Substitutions in a minibinder against 2-oxoglutarate ferredoxin oxidoreductase subunit beta

The target was bacterial 2-oxoglutarate ferredoxin oxidoreductase subunit beta.

Target sequence: MSSATLEATASAAPAADKLTKKILTADHPTWCPGCGDFAVLAAFYKVLEKLQYPHEKIVCVAGIGCSSRFPYFVNSHGIHFIHGRALPLATGISLSRPDVHVFVFGGDGDGFSIGGNHLNHAARKNVKLTYVIMDNFVYGLTKKQTSPTSPQGFKSKTDPSGSIDRPINPMKQLLASGATFIARTHAAQVKHMMDTFERAILHDGFSVVECLSECVMFYSGSFDDSTPRKGGVYDIIDETQHDVTDDVAAFKMADEPSPGKFGVYYQVERPTKNALEQKWIDSTQAKLAGLSQKEILKKRLETMR

Starting binder: GSVDFSDFETEDELIEFAKEKFAEFRDATEEERVEMVKNPDFQRLFIELVIAGEASDEDFDAFVDAIEAAN

The predicted pose of the binder on its target:
Amino acid sequence: MSSATLEATASAAPAADKLTKKILTADHPTWCPGCGDFAVLAAFYKVLEKLQYPHEKIVCVAGIGCSSRFPYFVNSHGIHFIHGRALPLATGISLSRPDVHVFVFGGDGDGFSIGGNHLNHAARKNVKLTYVIMDNFVYGLTKKQTSPTSPQGFKSKTDPSGSIDRPINPMKQLLASGATFIARTHAAQVKHMMDTFERAILHDGFSVVECLSECVMFYSGSFDDSTPRKGGVYDIIDETQHDVTDDVAAFKMADEPSPGKFGVYYQVERPTKNALEQKWIDSTQAKLAGLSQKEILKKRLETMR
Amino acid sequence: GSVDFSDFETEDELIEFAKEKFAEFRDATEEERVEMVKNPDFQRLFIELVIAGEASDEDFDAFVDAIEAAN
């Protein structure tokens, strides 16, 4: 993908420190109590501030089937937004624009049903980008549909008698994809979410973060077993005991019964497609640097025959 | 009671209103803070402060603590 494709489909970011009345009043969802979108927004902006990432150097890509209005809100507040095939677009932007930071935001249905093959492709290339999966167990917040991660028996407009399909285990699927950073966090645990986002953003490779978020309007109690106030356990991975470079240990951990653990499951360093392509570019430019402009032109004319 | 965001003519008006509401948050008890952070309008006012760089670290930490206590 090229920079021209990005410019042709992107909404221009408004000035970061000023907003028009139209932006302030249009495309704003009414948050539901307990929906994690505002907590994700707060954590995201605060981490960008901590890392000193200017908003105009941030590109967010939203995929088809994204259930939140998160991408529209960030665009209205100074971040570039692009809509399309999220991971192919994000990959192209990351590889072609070393001056920007690329983020993908999507729901669990987008990540684990329709878009699963794109996940595997980005992981194999270890493309430098951060993919945040906002998992609320409900596909399409406005439609209350089952998703691949909905528990068995979950009732919805599409499954009024309750889901009989076995849910996808998100962490096992992410581990199988080959992503080089895999973590799980929760929107209601804002400090942990911020720490997790920061680590994912600073990772040099393809980072995936599953962020659990509850939508009380459609699936109240979906994360009670990981909510301490409701008798659950928020069990944070103790990295003095868990070797994040051990994919077998991470897979066994992902197999633990609900609620499971939160934090970094897996992180390894591998060459990124970004770095491999840059080495090739640098090598080619070094070979050309010894030729005069006349010599370069002569060689090009000879190849036109 | 609720906030009509269309009443703000400028971002500066919105931010000034949000700061006033956040002063109420600072004076509130822990129980009151937990109830305040459940209000979607208050959540949005807080986000606007964060984006504008007008939420102090103390205010941010207090809001985060209230969110975590509410859950």

All structures here were computed, so every effect on binding is a prediction rather than a measurement.

The first mutant combined I47->L and E48->D in the binder's third helix with A55->I in a loop, and was predicted to stabilize the complex greatly. The starting design had no convincing binding position, but now L47 nestled among target W31, F38, L41 and A42. That hydrophobic patch plausibly suited leucine, although D48 and I55, which made no lasting contact, may have contributed indirectly. This became the incumbent, the design to beat.

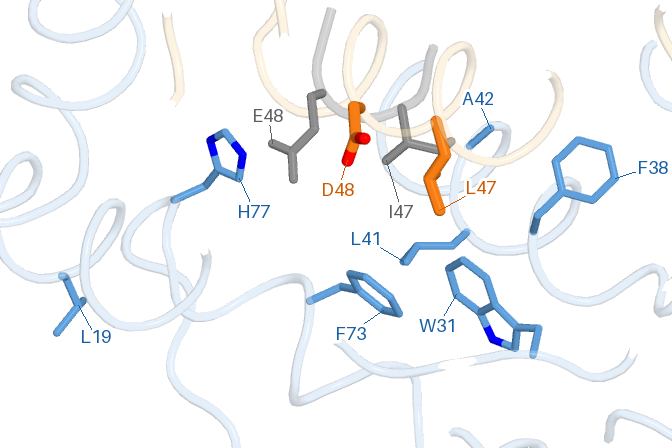
I47->L and E48->D near target W31, F38, L41 and A42, with old side chains gray, new ones orange and target residues blue. The close-ups each come from a single predicted structure, whose polar contacts are dashed; the text follows the consensus of the predictions, so the two can differ.

Adding R44->F, A52->G and I67->Y seemed to help predicted binding. Binder position 44 gave up target H28 and a hydrogen bond to the P29 backbone, keeping only F73. On the fourth helix, Y67 retained target F38, A188 and V190 and added A39. Aromatic rings may have suited these surfaces, but the binder also shifted, blurring the credit. All three substitutions were kept.

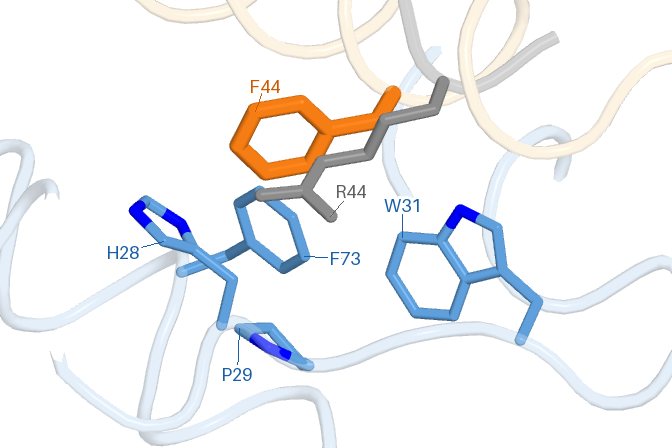
R44->F beside target H28, P29, W31 and F73.

After Q43->I, A70->N and N71->Y, the binder was predicted to hold on far more loosely than the incumbent. Positions 43 and 71 still lay against target F38 and A188, respectively, and N70 even gained a hydrogen bond to target R229. The contacts did not explain the loss, and the mutant was dropped.

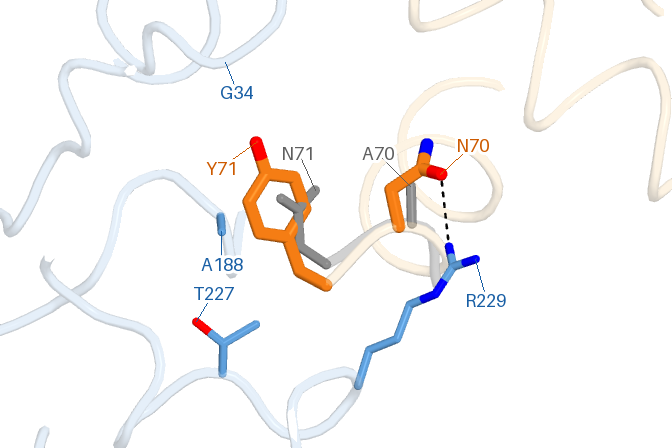
N71->Y and A70->N near target A188 and R229.

The pair F8->Q and E11->D left the computed stability essentially unchanged. Glancing contacts with target K21, T25, L24 and H77 disappeared, the binder moved, and its F5 came off target H28. These contacts apparently counted for little. The incumbent stayed.

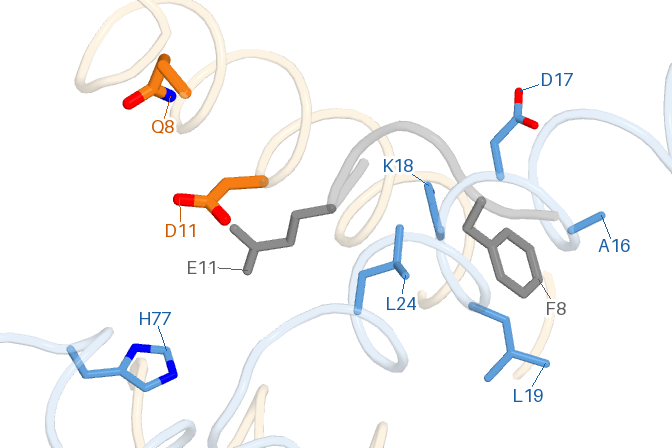
E11->D and F8->Q near target L19, L24 and H77.

Together, E9->S, D48->L and I51->R seemed to do little for predicted binding, and were not kept. S9 only grazed target K21, and L48 lost aspartate's hydrogen bond to target H77. R51 preserved the packing against target Y45, F73 and H77 and hydrogen-bonded to the latter two, so arginine's long aliphatic stem may have stood in for isoleucine.

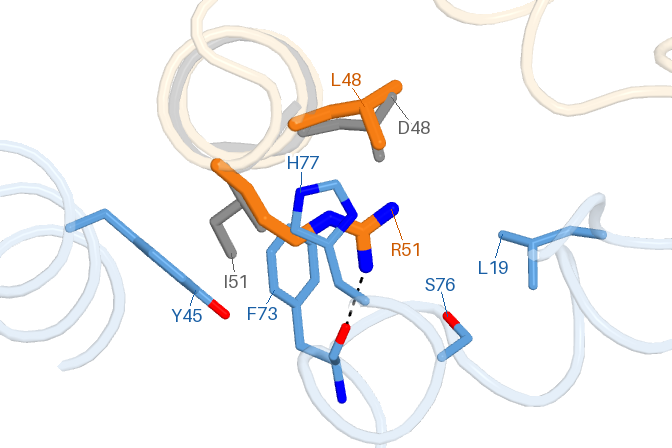
I51->R and D48->L beside target Y45, F73 and H77.

With Q43->K, V64->R and D65->Q, the modelled grip was far weaker than that of the incumbent, which stood. K43 and R64 kept their predecessors' partners, but the salt bridge from D65 to target K191 vanished, as did binder E68's packing against target Q189 and K191. Removing an acid while adding an arginine beside that lysine was probably unfavorable, though K43 could have shared the blame.

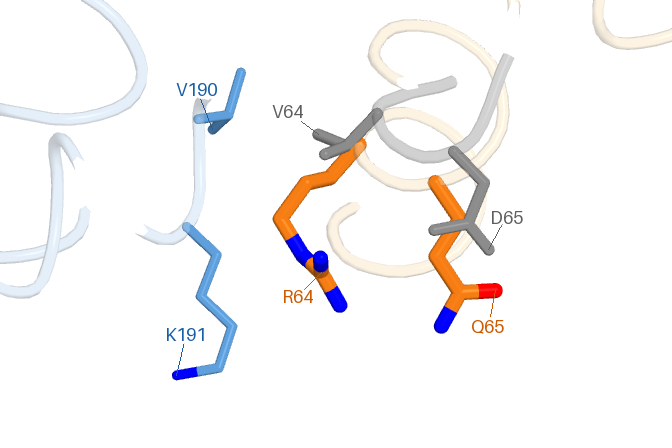
V64->R and D65->Q beside target V190 and K191.

The mutant carrying V50->I, I51->A and F63->W was predicted to destabilize the complex and was set aside. I50 lost target K46, A51 no longer reached target F73, and W63 traded target F38 for A42 and V190. Binder E68 also stopped resting against target K191. Poorer coverage of the two target phenylalanines was one plausible cost.

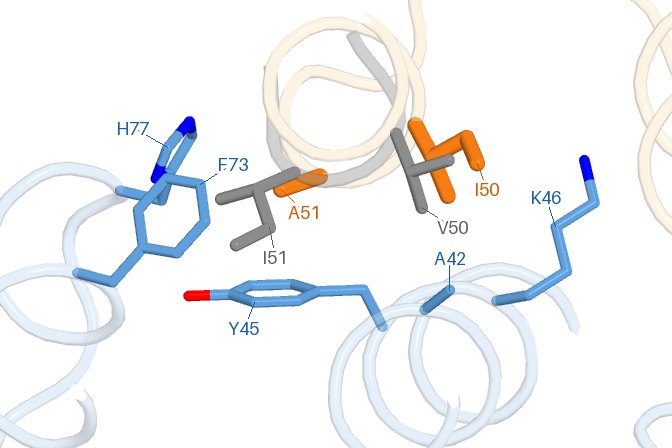
I51->A and V50->I near target A42, Y45, K46 and F73.

The substitutions F8->L, E11->Q and Y67->V seemed to hurt modelled binding badly. Q11 gained a hydrogen bond to target H77 and L8 remained peripheral, but V67 merely brushed target F38 and V190 and lost A39 and A188. Valine was probably too short to fill the tyrosine's space. The incumbent was retained.

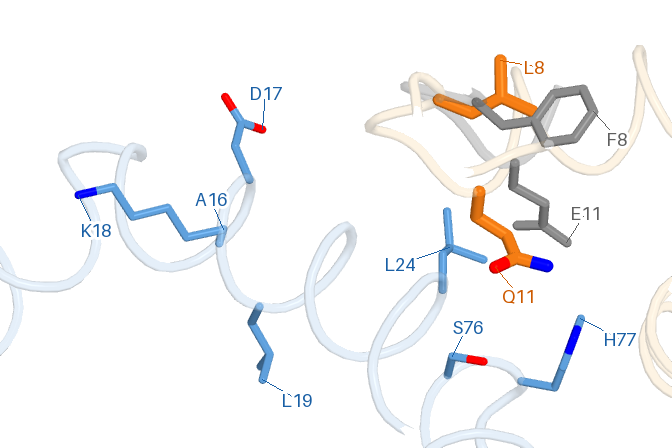
E11->Q and F8->L near target L19, L24 and H77.

After F5->Y, D48->G and Y67->R, the binder was expected to hold on much more loosely than the incumbent. Y5 still met target H28, but G48 lost the hydrogen bond to target H77, and R67 exchanged the ring's packing for a hydrogen bond to the target's A187 backbone. The binder shifted, gaining contacts through its first helix while Q43, F44 and L47 left target F38, F73 and W31, respectively. That looked a poor trade, and nothing was carried forward.

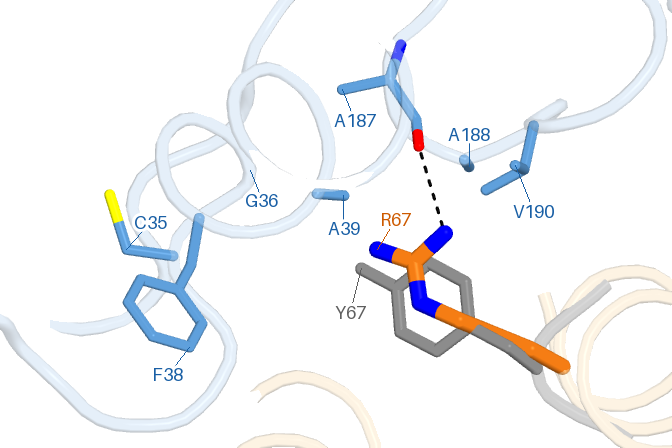
Y67->R among target F38, A39, A187, A188 and V190.

Introducing D48->T, A69->Q and N71->F left the predicted complex about as stable as before, so the incumbent remained. Q69 still skimmed target R229, and position 71 moved from target A188 to G34. T48 lost the hydrogen bond to target H77, but binder E11 picked one up, perhaps in compensation.

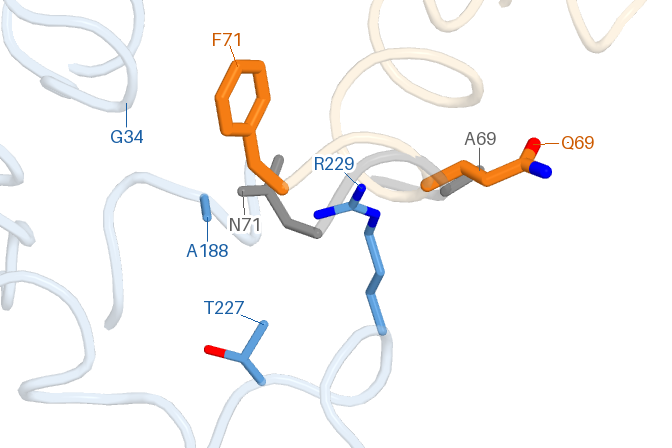
N71->F and A69->Q near target G34, A188 and R229.

The combination of E20->K, Q43->Y and I51->Q appeared to harm predicted binding greatly and was discarded. K20 made no persistent contact, Y43 stayed on target F38, and Q51 kept isoleucine's neighbors while adding hydrogen bonds. Elsewhere, binder L47 lost target W31 and binder N71 lost target A188, suggesting that the new polar contacts could not make up for disturbed packing.

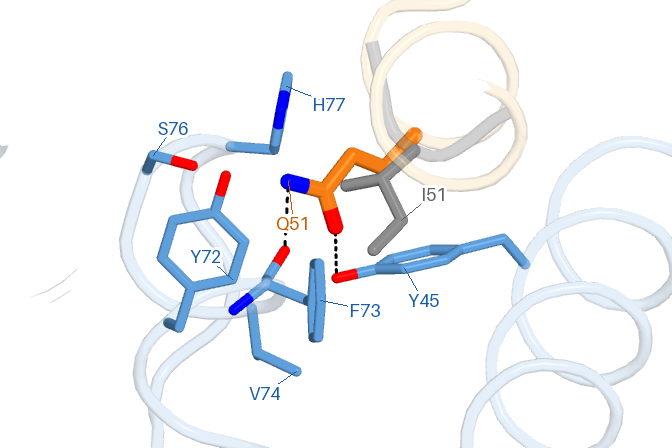
I51->Q beside target Y45, F73 and H77.

With Q43->M, I51->W and E68->Y, the computed hold was far looser, and the incumbent stood. No reliable arrangement of the complex emerged, leaving no new contacts to inspect. E68 had hydrogen-bonded to the backbone of target V190 and K191, which tyrosine might not reproduce, and tryptophan may have crowded the site around target Y45.

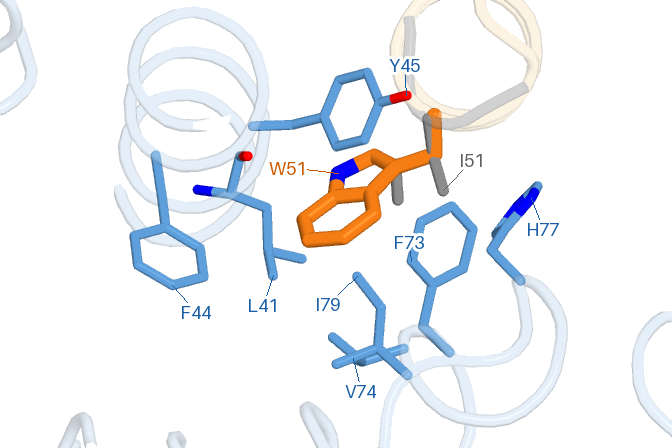
I51->W near target L41, Y45, F73 and H77.

The pair D12->E and G52->A was predicted to stabilize the complex and became the incumbent. Position 12 had no lasting contact before or after, and position 52 still only grazed target H77, but binder F44 now reached target W31. Both new residues favor helices more than those they replaced, so a steadier scaffold was a possible cause. Restoring A52 also suggested that glycine had been a passenger in the second mutant.

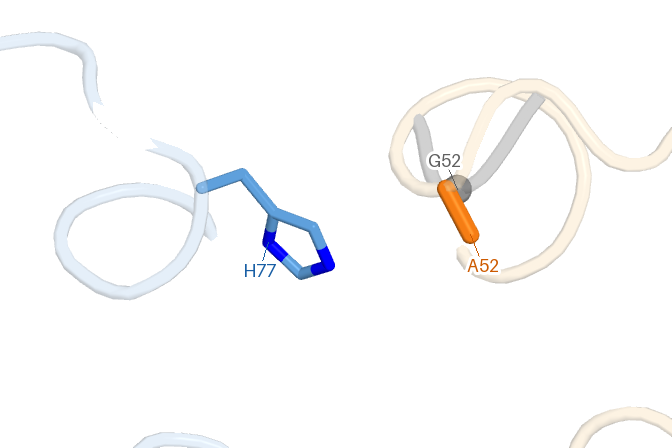
G52->A beside target H77.

Making Q43->Y and I51->D seemed to hurt predicted binding severely, and neither was kept. The original residues had covered target F38, Y45, F73 and H77, whereas the mutant could not be placed with confidence. Burying a short, charged side chain among those rings would probably be costly, though Y43 could also have been responsible.

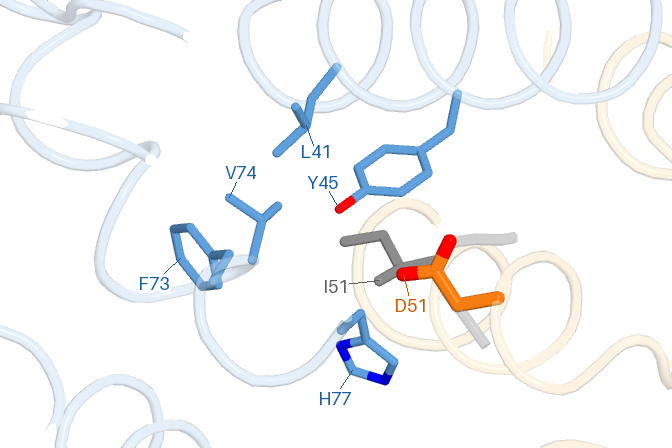
I51->D, overlaid on the incumbent's pose, near target Y45, F73 and H77.

After S6->A, E11->D and A69->S, the binder was predicted to hold on about as tightly as the incumbent, which was retained. A6 eased away from target T25 and D11 lost the hydrogen bond to target H77, again suggesting dispensable contacts. Position 69 kept its hydrogen bond to target R229, understandably, since it came from the backbone.

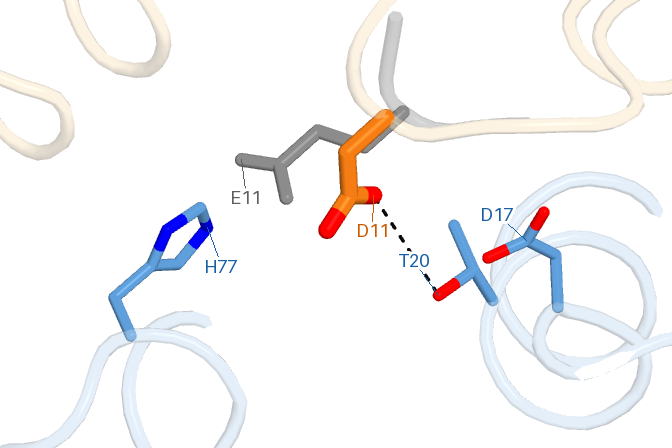
E11->D near target D17, T20 and H77.

The best design overall was the thirteenth mutant, predicted to bind far better than the start. Its net substitutions were D12->E, R44->F, I47->L, E48->D, A55->I and I67->Y.

Final binder: GSVDFSDFETEEELIEFAKEKFAEFRDATEEERVEMVKNPDFQFLFLDLVIAGEISDEDFDAFVDAYEAAN

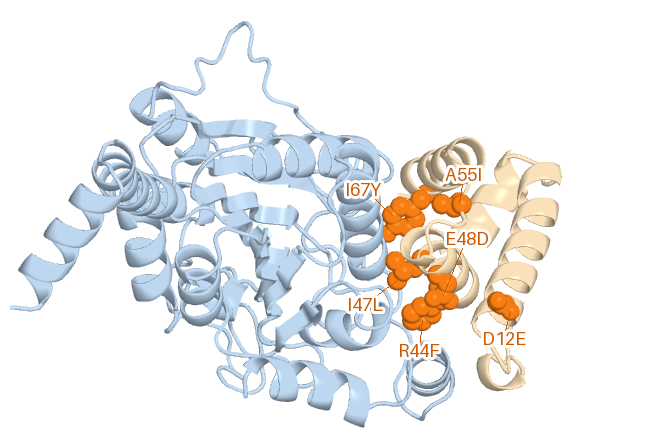
The whole final complex, with the target pale blue, the binder pale orange and side chains that differ from the start as orange spheres.

Taken together, the predictions favored a binder whose third and fourth helices covered the target's aromatic surface. That meant leucine at binder position 47 against target W31, F38, L41 and A42, phenylalanine at 44 against target W31 and F73, and tyrosine at 67 spanning target F38 and V190. Binder F46, V50, F60, F63 and V64 extended the hydrophobic face. Position 51 seemed to need enough reach to meet target F73, which isoleucine supplied and arginine apparently could too. Around this core, the favored design used acids: D57 and D65 paired with target K46 and K191, and E68 hydrogen-bonded to the target backbone.

The predictions argued against valine or arginine at 67, alanine, tryptophan or aspartate at 51, and added positive charge near target K191. Every mutant that replaced binder Q43, a neighbor of target F38, fared far worse, so glutamine was the safer choice there. All these preferences remained inferences, because no substitution was tried alone.